Biochemist: The binder is an antibody Fv against elongation factor P hydroxylase from Pseudomonadota.

Target: MSAAGSVASTQDVSSPLCVKRVEAVFSRCFLARANTRLSGGYAEPLYLPAEKTGQMNVLRYREDFFASALHEVAHWCIAGSTRRLQTDFGYWYAPDGRNVAQQQAFENVEYKPQALEWFFARACGHNFRISADNLDGSAAGQGLNDAFELRVLVQAKHWCRVGLPPDGSLFFRALCREFGAEGSLNCLEFSLSSLK

Starting design: VH: QVQLQQSGAELSKPGASVKMSCKASGYTFTSHLLHWIKQRPGQGLEWIGYINPKSGKTEYNQNFKDKATLTADKSSSTAYMELSSLTSEDSAVYYCARLNSINAYWGQGTTLTVSS VL: DIQLTQSPSSLAVSAGDNVTMSCKSSQSLLPGRRFKNNLAWYQQKPGQSPKLLIYWASKRYSGVPDRFTGSGSGTDFTLTISRVQVEDLAIYYCHQPSGRSTFGGGTKLEIK

A model of the two together, with the target as the first chain:
């Protein structure tokens, strides 16, 4: 969501929020252990497993958008081993049914990745914003959005108590080292007012 | 070069079982799902299931749940499908395939003939 | 599971004709506004394994002639073959590759 202009010139090479720093952190964490690199400059996000021996898996994020990079890494960290063997974003599968049911199914796969993205944003000093996208562009009513924000908050608070998932923890700590942030989970506070 | 080399043609009797293989090369075997597809003579393509070669986890078409068993051997980069309780309806070409939303690599097919 | 319905089941045309075939999905194959339609088209010539022609509904696979054009979105998809050639004799399948994979029933193209 960051763009050139008055809202933080973070795309400058000397900027503390340059997305290339996120790419470098990702490579330090996952290039060797997962044969995966994070790459921007694309119109749409996508995960691409390596096609042939000697190639790498590629996690693509949208344009040079900082939030897109964090969002895609969060999904990748939550994805299971089977999901990482496919070219897709598994949250895009909605069952047939009512529009409300389709929105809730989408949100059931999104709340953990977005809670994890919130930790990543905190590590980078970046403002986190909820993404409530769905299959047909329809948004759930205001009550469903509020409930989803609460699910994300509850998940973030849970992880403050019990720790992040393994790949998420690795990336979070590495982001904290790169951006100079406090890495202790018990020093982080999450609230609904931070989302507004 | 990504290749999937399947085992040779099989001739079986009703009631027997058969196990066929699919050897992968040219890519990291554990980095992609491997699918199995049935095609009866003159018929379309029917998805049987997939295996995750890293974990051994499988998913099956409901029609094949009691018919097919998928396994994989990481050390030989080889996937297997066993078909049980054979009937004439199982006579078909069986493909293994590495499929995702942007690429497809198919084996050459294994022909199974079930006859009394 | 997602169902893919192809029509027509067969076509017979002369070389040089343009042909169009349809694939309809029981659910949307577009996972969100910012993503790609998860639909592929395959060509299977007699005695051969299927070969990928089109992915993401409209993107031609490497080496596929530009007379093959995929279009459509959501639940309705079309494969068009311009200036059909004799070597285009095949059965064409649409395919949804995600998770529990699904194939359409096929459209057989014959050249007079």
């Amino acid at each position: 969501m960051s763009a050139a202009g008055s809202v933080a010139s973070t795309q400058d090479v000397s900027s503390p929020l340059c997305v290339k720093r996120v790419e470098a952190v990702f490579s330090r964490c996952f290039l060797a252990r997962a044969n995966t690199r994070l790459s921007g400059g694309y119109a749409e996000p996508l995960y691409l497993p390596a096609e042939k021996t000697g190639q790498m898996n590629v996690l693509r994020y949208r344009e040079d958008f900082f939030a897109s990079a964090l969002h895609e890494v969060a999904h990748w960290c939550i994805a299971g081993s089977t999901r990482r063997l496919q070219t897709d974003f598994g949250y895009w599968y909605a069952p047939d049914g009512r529009n409300v049911a389709q929105q809730q199914a989408f949100e059931n796969v999104e709340y953990k990745p977005q809670a994890l993205e919130w930790f990543f944003a905190r590590a980078c000093g970046h403002n986190f914003r909820i993404s409530a996208d769905n299959l047909d562009g329809s948004a759930a009513g205001q009550g469903l959005n509020d409930a989803f924000e609460l699910r994300v908050l509850v998940q973030a608070k849970h992880w403050c108590r019990v720790g992040l998932p393994p790949d998420g923890s690795l990336f979070f700590r590495a982001l904290c080292r790169e951006f100079g942030a406090e890495g202790s989970l018990n020093c982080l506070e999450f609230s609904l007012s931070s989302l507004k | 070069q990504v290749q999937l080399q399947q085992s040779g043609a099989e001739l079986s009797k009703p009631g027997a079982s058969v196990k066929m293989s699919c050897k992968a090369s040219g890519y990291t075997f554990t980095s992609h799902l491997l699918h199995w597809i049935k095609q009866r003579p003159g018929q379309g393509l029917e998805w049987i299931g997939y295996i995750n070669p890293k974990s051994g986890k499988t998913e099956y078409n409901q029609n094949f749940k009691d018919k097919a068993t998928l396994t994989a051997d990481k050390s030989s980069s080889t996937a297997y499908m066993e078909l049980s309780s054979l009937t004439s309806e199982d006579s078909a070409v069986y493909y293994c395939a590495r499929l995702n939303s942007i690429n497809a690599y198919w084996g050459q097919g294994t022909t199974l003939t079930v006859s009394s | 599971d997602i169902q893919l319905t192809q029509s027509p089941s067969s076509l017979a045309v002369s070389a040089g004709d343009n042909v169009t075939m349809s694939c309809k999905s029981s659910q949307s194959l577009l996972p969100g506004r910012r993503f790609k339609n998860n639909l592929a088209w395959y060509q299977q010539k007699p005695g051969q394994s299927p070969k990928l022609l089109i992915y993401w509904a409209s993107k031609r696979y490497s080496g596929v002639p530009d007379r093959f054009t995929g279009s459509g979105s959501g639940t309705d998809f079309t494969l068009t073959i311009s200036r059909v050639q004799v070597e285009d004799l095949a059965i064409y399948y649409c395919h949804q590759p995600s998770g529990r994979s699904t194939f359409g029933g096929g459209t057989k193209l014959e050249i007079k």

How does it sit?

Structural biologist: All structures and binding effects here are computed, not measured. Numbering is sequential along each chain; H: and L: mark the antibody's heavy and light chains, and unprefixed residues are the target's. The heavy loops cover Pro49 to Thr53 and Thr82 to Thr87. The light loops reach Glu44 to Leu46, Phe89, Tyr91, Tyr93 and Asp133.

Biochemist: What does H:N103Q do?

Structural biologist: It ranks lower than the starting design. H:Asn103, in CDR-H3, hydrogen-bonds to Glu51 and rests against it. Glutamine's longer reach may misplace the amide, but the model cannot position this design reliably.

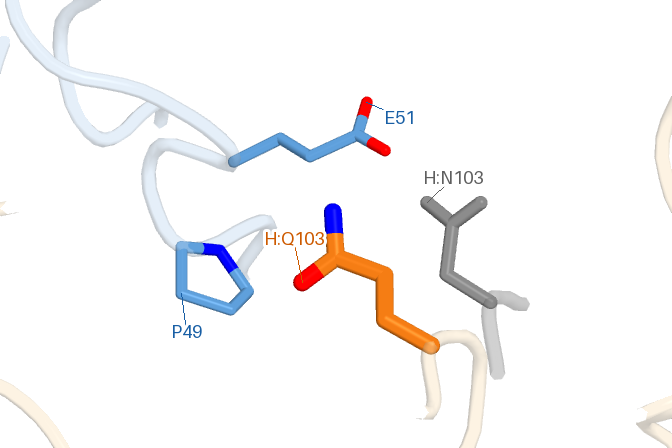
H:N103Q near target Pro49 and Glu51, with the old side chain gray, the new orange and the target blue. Dashes in these pictures mark polar contacts in a single prediction; some don't hold up in repeat predictions, and the text doesn't count them.

Biochemist: And H:R98Y?

Structural biologist: Predicted binding is much weaker. H:Arg98, in CDR-H3, forms a salt bridge with Glu51 and hydrogen-bonds to its backbone. No dependable pose emerges with tyrosine, which presumably cannot substitute for that positive charge.

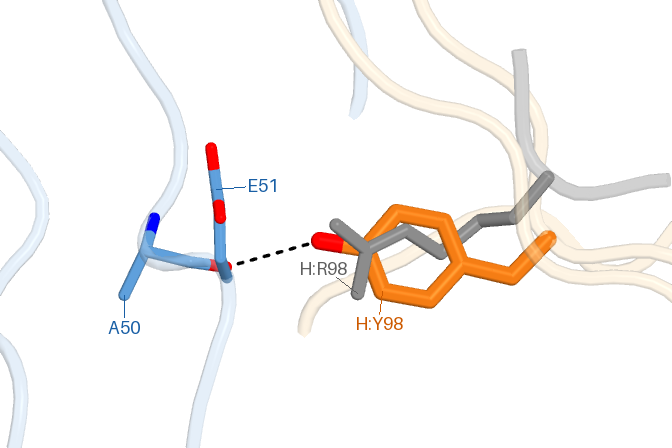
H:R98Y beside target Ala50 and Glu51.

Biochemist: What about H:H32D?

Structural biologist: It ranks far lower. H:His32, in CDR-H1, lies against Pro49 and hydrogen-bonds to the Ala50 backbone. The new pose is uncertain, but aspartate removes the ring and could repel nearby Glu51.

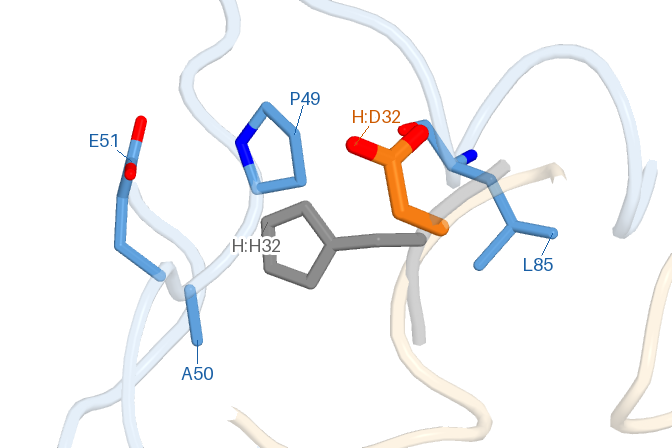
H:H32D with target Pro49, Ala50, Glu51 and Leu85.

Biochemist: How does H:G26R+L:R34E fare?

Structural biologist: Predicted affinity is lower. H:Gly26, in CDR-H1, hydrogen-bonds through its backbone to Thr53, while L:Arg34, in CDR-L1, sits near the like-charged Arg62. Glutamate might relieve that repulsion, but without a trustworthy pose or separate replacements, the loss stays unexplained.

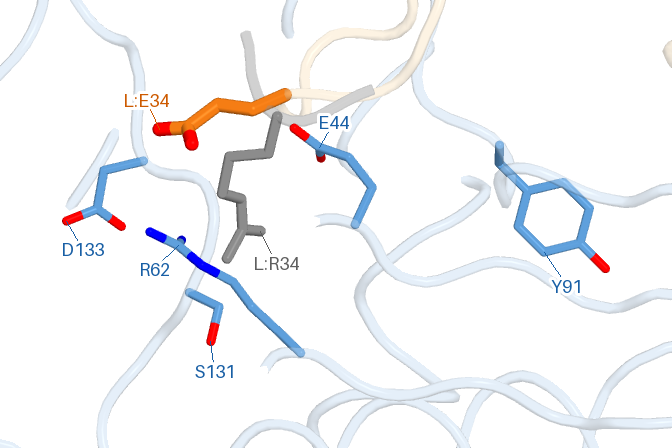
L:R34E among target Glu44, Arg62, Tyr91, Ser131 and Asp133.

Biochemist: And H:Y27K?

Structural biologist: This is expected to be a much weaker binder. H:Tyr27, in CDR-H1, leans on Lys52 and bonds through its backbone to Thr53. Lysine's placement is unresolved; losing the ring plausibly costs packing or loop support.

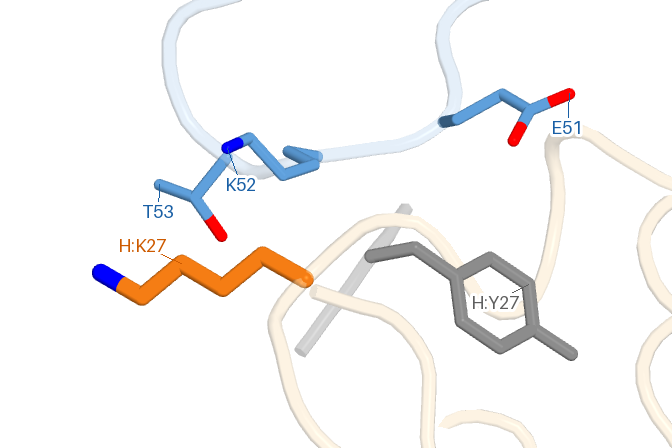
H:Y27K near target Glu51, Lys52 and Thr53.

Biochemist: What happens with H:G26D+L:R33V?

Structural biologist: The rank is about the same. H:Asp26 keeps the backbone bonds to Thr53, so glycine seems dispensable there. In CDR-L1, L:Arg33's salt bridge with Asp133 goes, valine finds no lasting partner, and the pose shifts. The two effects cannot be separated.

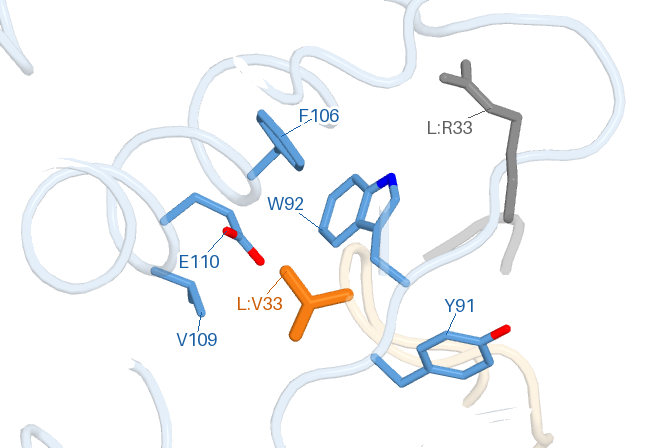
L:R33V near target Tyr91, Trp92 and Glu110, with the old binder overlaid on the new pose.

Biochemist: What about H:P53G?

Structural biologist: Predicted binding is essentially unchanged. H:Pro53, in CDR-H2, only grazes Leu85, and glycine loses that apparently minor contact.

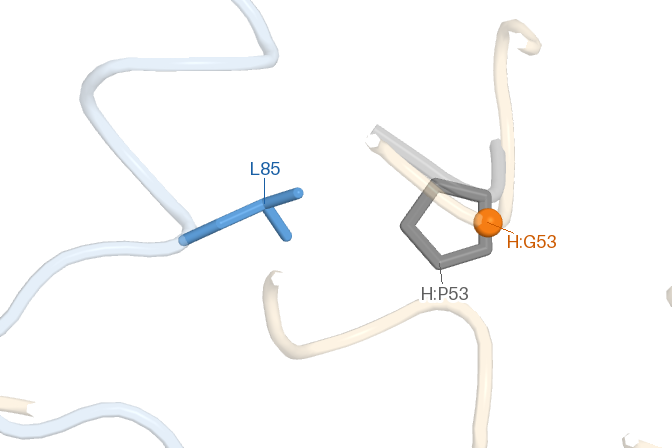
H:P53G beside target Leu85.

Biochemist: And L:N38L?

Structural biologist: It ranks level with the running best. L:Asn38, in CDR-L1, has no consistent partner, and leucine merely brushes Asp88, whose charge offers little to a hydrophobic side chain.

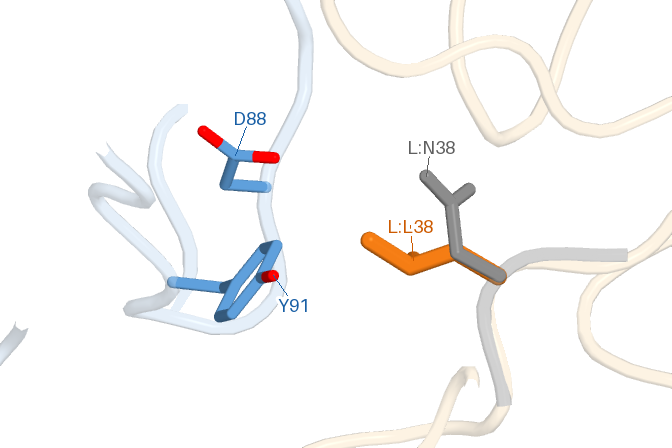
L:N38L near target Asp88 and Tyr91, with the old binder overlaid on the new pose.

Biochemist: How does L:G99D do?

Structural biologist: Predicted affinity hardly moves. L:Gly99, in CDR-L3, makes a backbone hydrogen bond to Gln86. Aspartate trades it for glancing contacts with Arg83 and Gln86, forming no salt bridge.

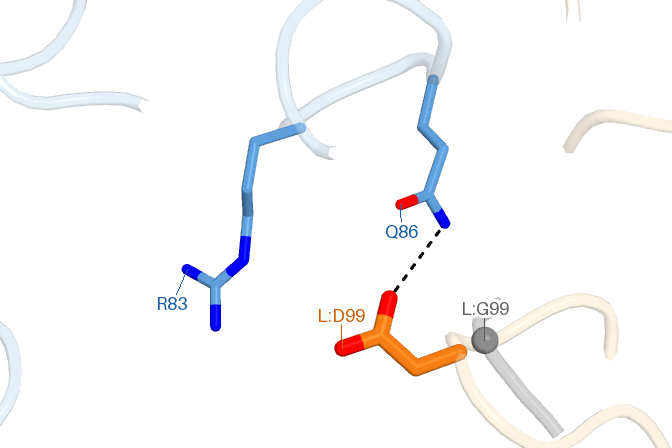
L:G99D beside target Arg83 and Gln86.

Biochemist: And H:L33I?

Structural biologist: It is about as likely to bind, by the model. H:Leu33, in CDR-H1, nestles against Thr82, Leu85 and Gln86. Isoleucine keeps the latter two, and L:Phe35 loses Tyr91. Either hydrophobic shape seems adequate.

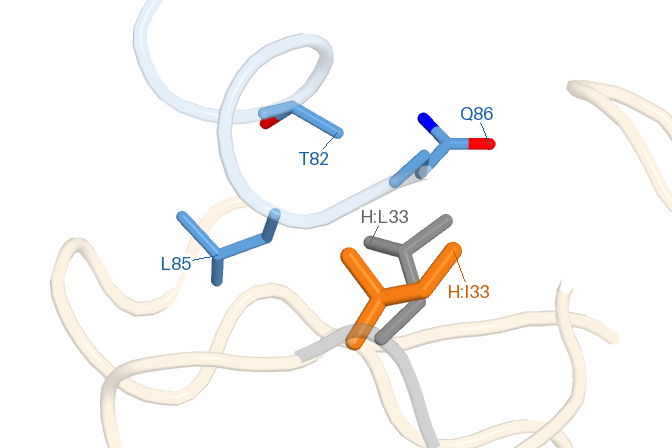
H:L33I with target Thr82, Leu85 and Gln86.

Biochemist: What does L:L30F do?

Structural biologist: It ranks higher and becomes the running best. L:Leu30, in CDR-L1, has no persistent contact, whereas L:Phe30 hydrogen-bonds to Gln102. That bond uses the backbone, so the ring may help by repositioning the loop. Meanwhile, H:Leu33 loses Thr82 and L:Phe35 loses Phe89.

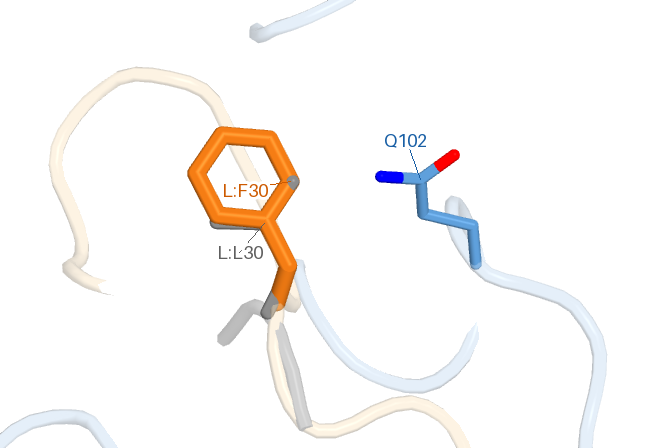
L:L30F near target Gln102, with the old binder overlaid on the new pose.

Biochemist: What about H:N100D?

Structural biologist: Predicted binding is stronger, and this replacement is kept too. In the running best, H:Asn100 of CDR-H3 simply rests on Thr87. Aspartate contacts Gln86 as well and hydrogen-bonds to Thr87's side chain and backbone, probably because a carboxylate accepts well from both hydroxyl and amide groups. H:Leu33 also regains Thr82 and forms a backbone bond with Leu85, while H:Tyr105 bonds to Glu51.

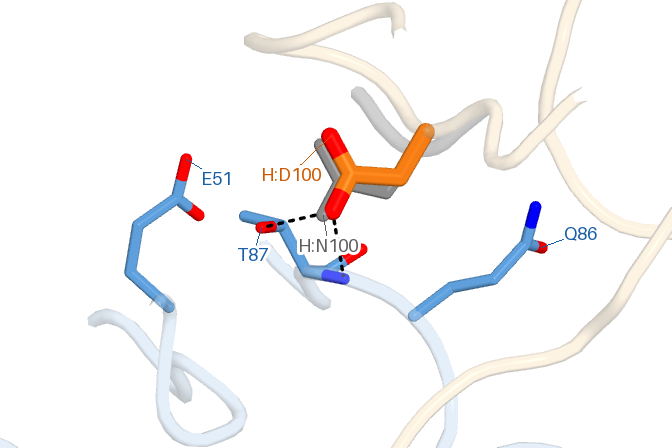
H:N100D with target Glu51, Gln86 and Thr87.

Biochemist: And H:S101R?

Structural biologist: It is far less likely to bind, by the model. H:Ser101, in CDR-H3, lightly contacts Thr87 and Phe89. Arginine may be too bulky here, though the pose is too uncertain to show it.

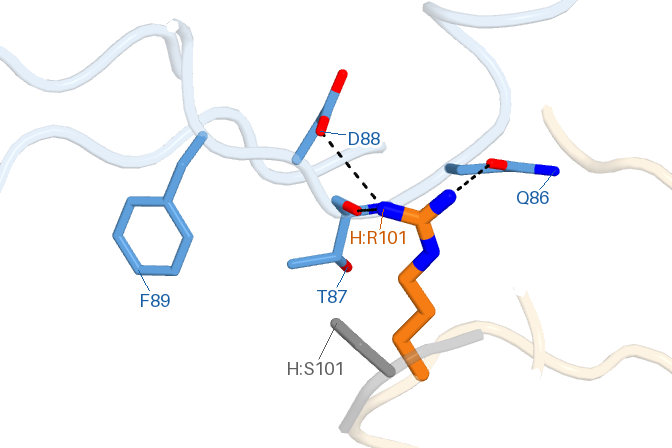
H:S101R near target Gln86, Thr87, Asp88 and Phe89.

Biochemist: How does L:S98T fare?

Structural biologist: The rank barely changes, so it is not kept. L:Ser98, in CDR-L3, skims Gln86 and Tyr93. Threonine, with its extra methyl, settles against Trp92, apparently without net benefit.

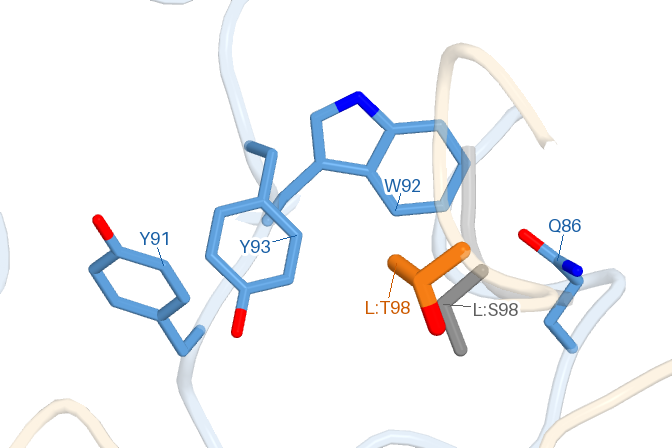
L:S98T with target Gln86, Tyr91, Trp92 and Tyr93.

Biochemist: And L:P31N+L:S98T?

Structural biologist: Predicted affinity is higher, and both join the running best. In CDR-L1, L:Pro31 lies against Tyr91; L:Asn31 meets Trp92 instead, as does L:Thr98. L:Arg33 gains a salt bridge with Glu72 and leans on His75, hydrogen-bonding to it. H:Leu33 loses its Thr82 contact and Leu85 backbone bond, and L:Ile2 leaves Tyr93. Since L:S98T alone is neutral, L:P31N appears to make the difference, at least alongside threonine, perhaps by freeing the loop from proline's constraint.

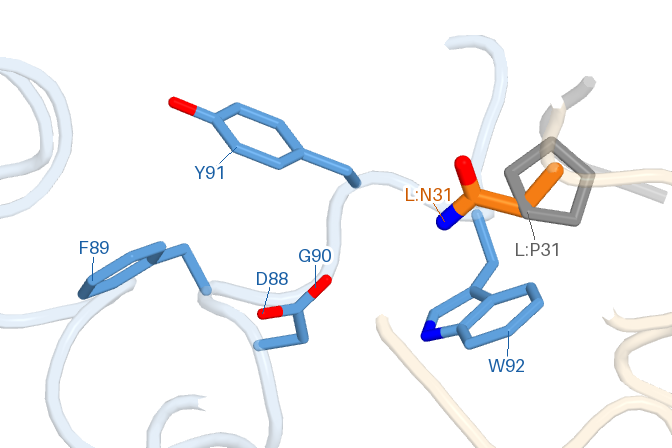
L:P31N near target Asp88, Tyr91 and Trp92.

Biochemist: What about H:Y27N?

Structural biologist: It ranks far lower, with no reliable pose. H:Tyr27's contact with Lys52 and backbone bond to Thr53 are again at stake. Neutral asparagine suffers as lysine does, suggesting that the missing ring matters more than charge.

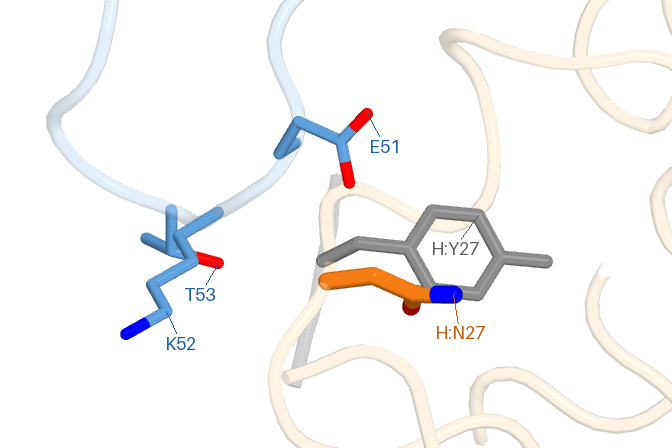
H:Y27N beside target Glu51, Lys52 and Thr53.

Biochemist: And H:N52T+H:D100I?

Structural biologist: Predicted binding is much weaker. H:Asn52, in CDR-H2, hydrogen-bonds to Thr82 and contacts Leu85; threonine may fall short. Isoleucine cannot make H:Asp100's side-chain hydrogen bonds with Thr87. The pose is unresolved, and neither replacement can be singled out.

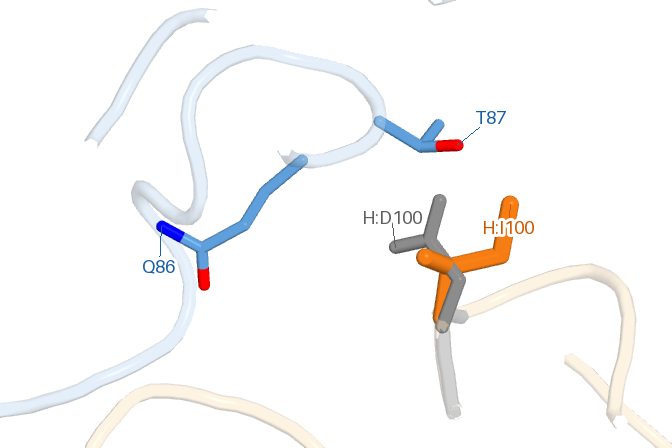
H:D100I near target Gln86 and Thr87, with the variant overlaid on the earlier design's pose.

Biochemist: Which design is best overall?

Structural biologist: The one carrying H:N100D+L:L30F+L:P31N+L:S98T. It ranks far above the start, with a confidently predicted interface.

Final design: VH: QVQLQQSGAELSKPGASVKMSCKASGYTFTSHLLHWIKQRPGQGLEWIGYINPKSGKTEYNQNFKDKATLTADKSSSTAYMELSSLTSEDSAVYYCARLDSINAYWGQGTTLTVSS VL: DIQLTQSPSSLAVSAGDNVTMSCKSSQSLFNGRRFKNNLAWYQQKPGQSPKLLIYWASKRYSGVPDRFTGSGSGTDFTLTISRVQVEDLAIYYCHQPTGRSTFGGGTKLEIK

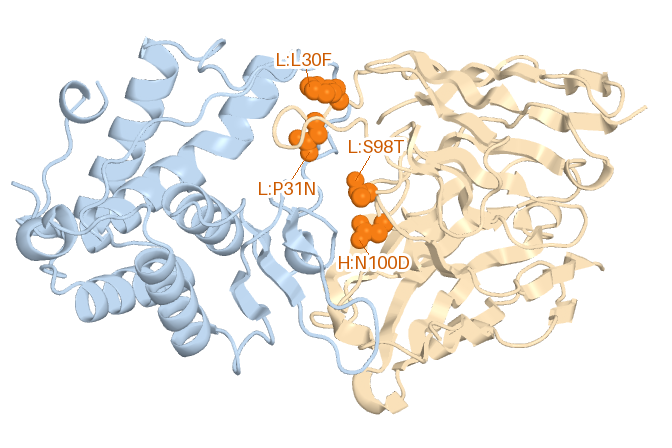
The whole final complex, with the target pale blue, the binder pale orange and side chains differing from the start as orange spheres.

Biochemist: What does this target want from a binder?

Structural biologist: Along Pro49 to Thr53, the predictions favor rings at H:Tyr27 and H:His32, with positive H:Arg98 and the short amide of H:Asn103 holding Glu51. Along Thr82 to Thr87, they favor leucine or isoleucine at H:33, a carboxylate at H:Asp100 and a small neighbor at H:Ser101.

In the light chain, they favor L:Phe30 by Gln102, and L:Asn31 with L:Thr98 against Trp92. Positive side chains appear to suit the acidic surface in the final pose: L:Arg33 and L:Arg34 pair with Glu72 and Asp88, L:Arg33 also with Glu110, and L:Lys36 with Glu44.

The predictions argue against removing the CDR-H1 rings or H:Arg98's charge, lengthening H:Asn103, or putting arginine at H:101. They also disfavor H:G26R+L:R34E and H:N52T+H:D100I as pairs.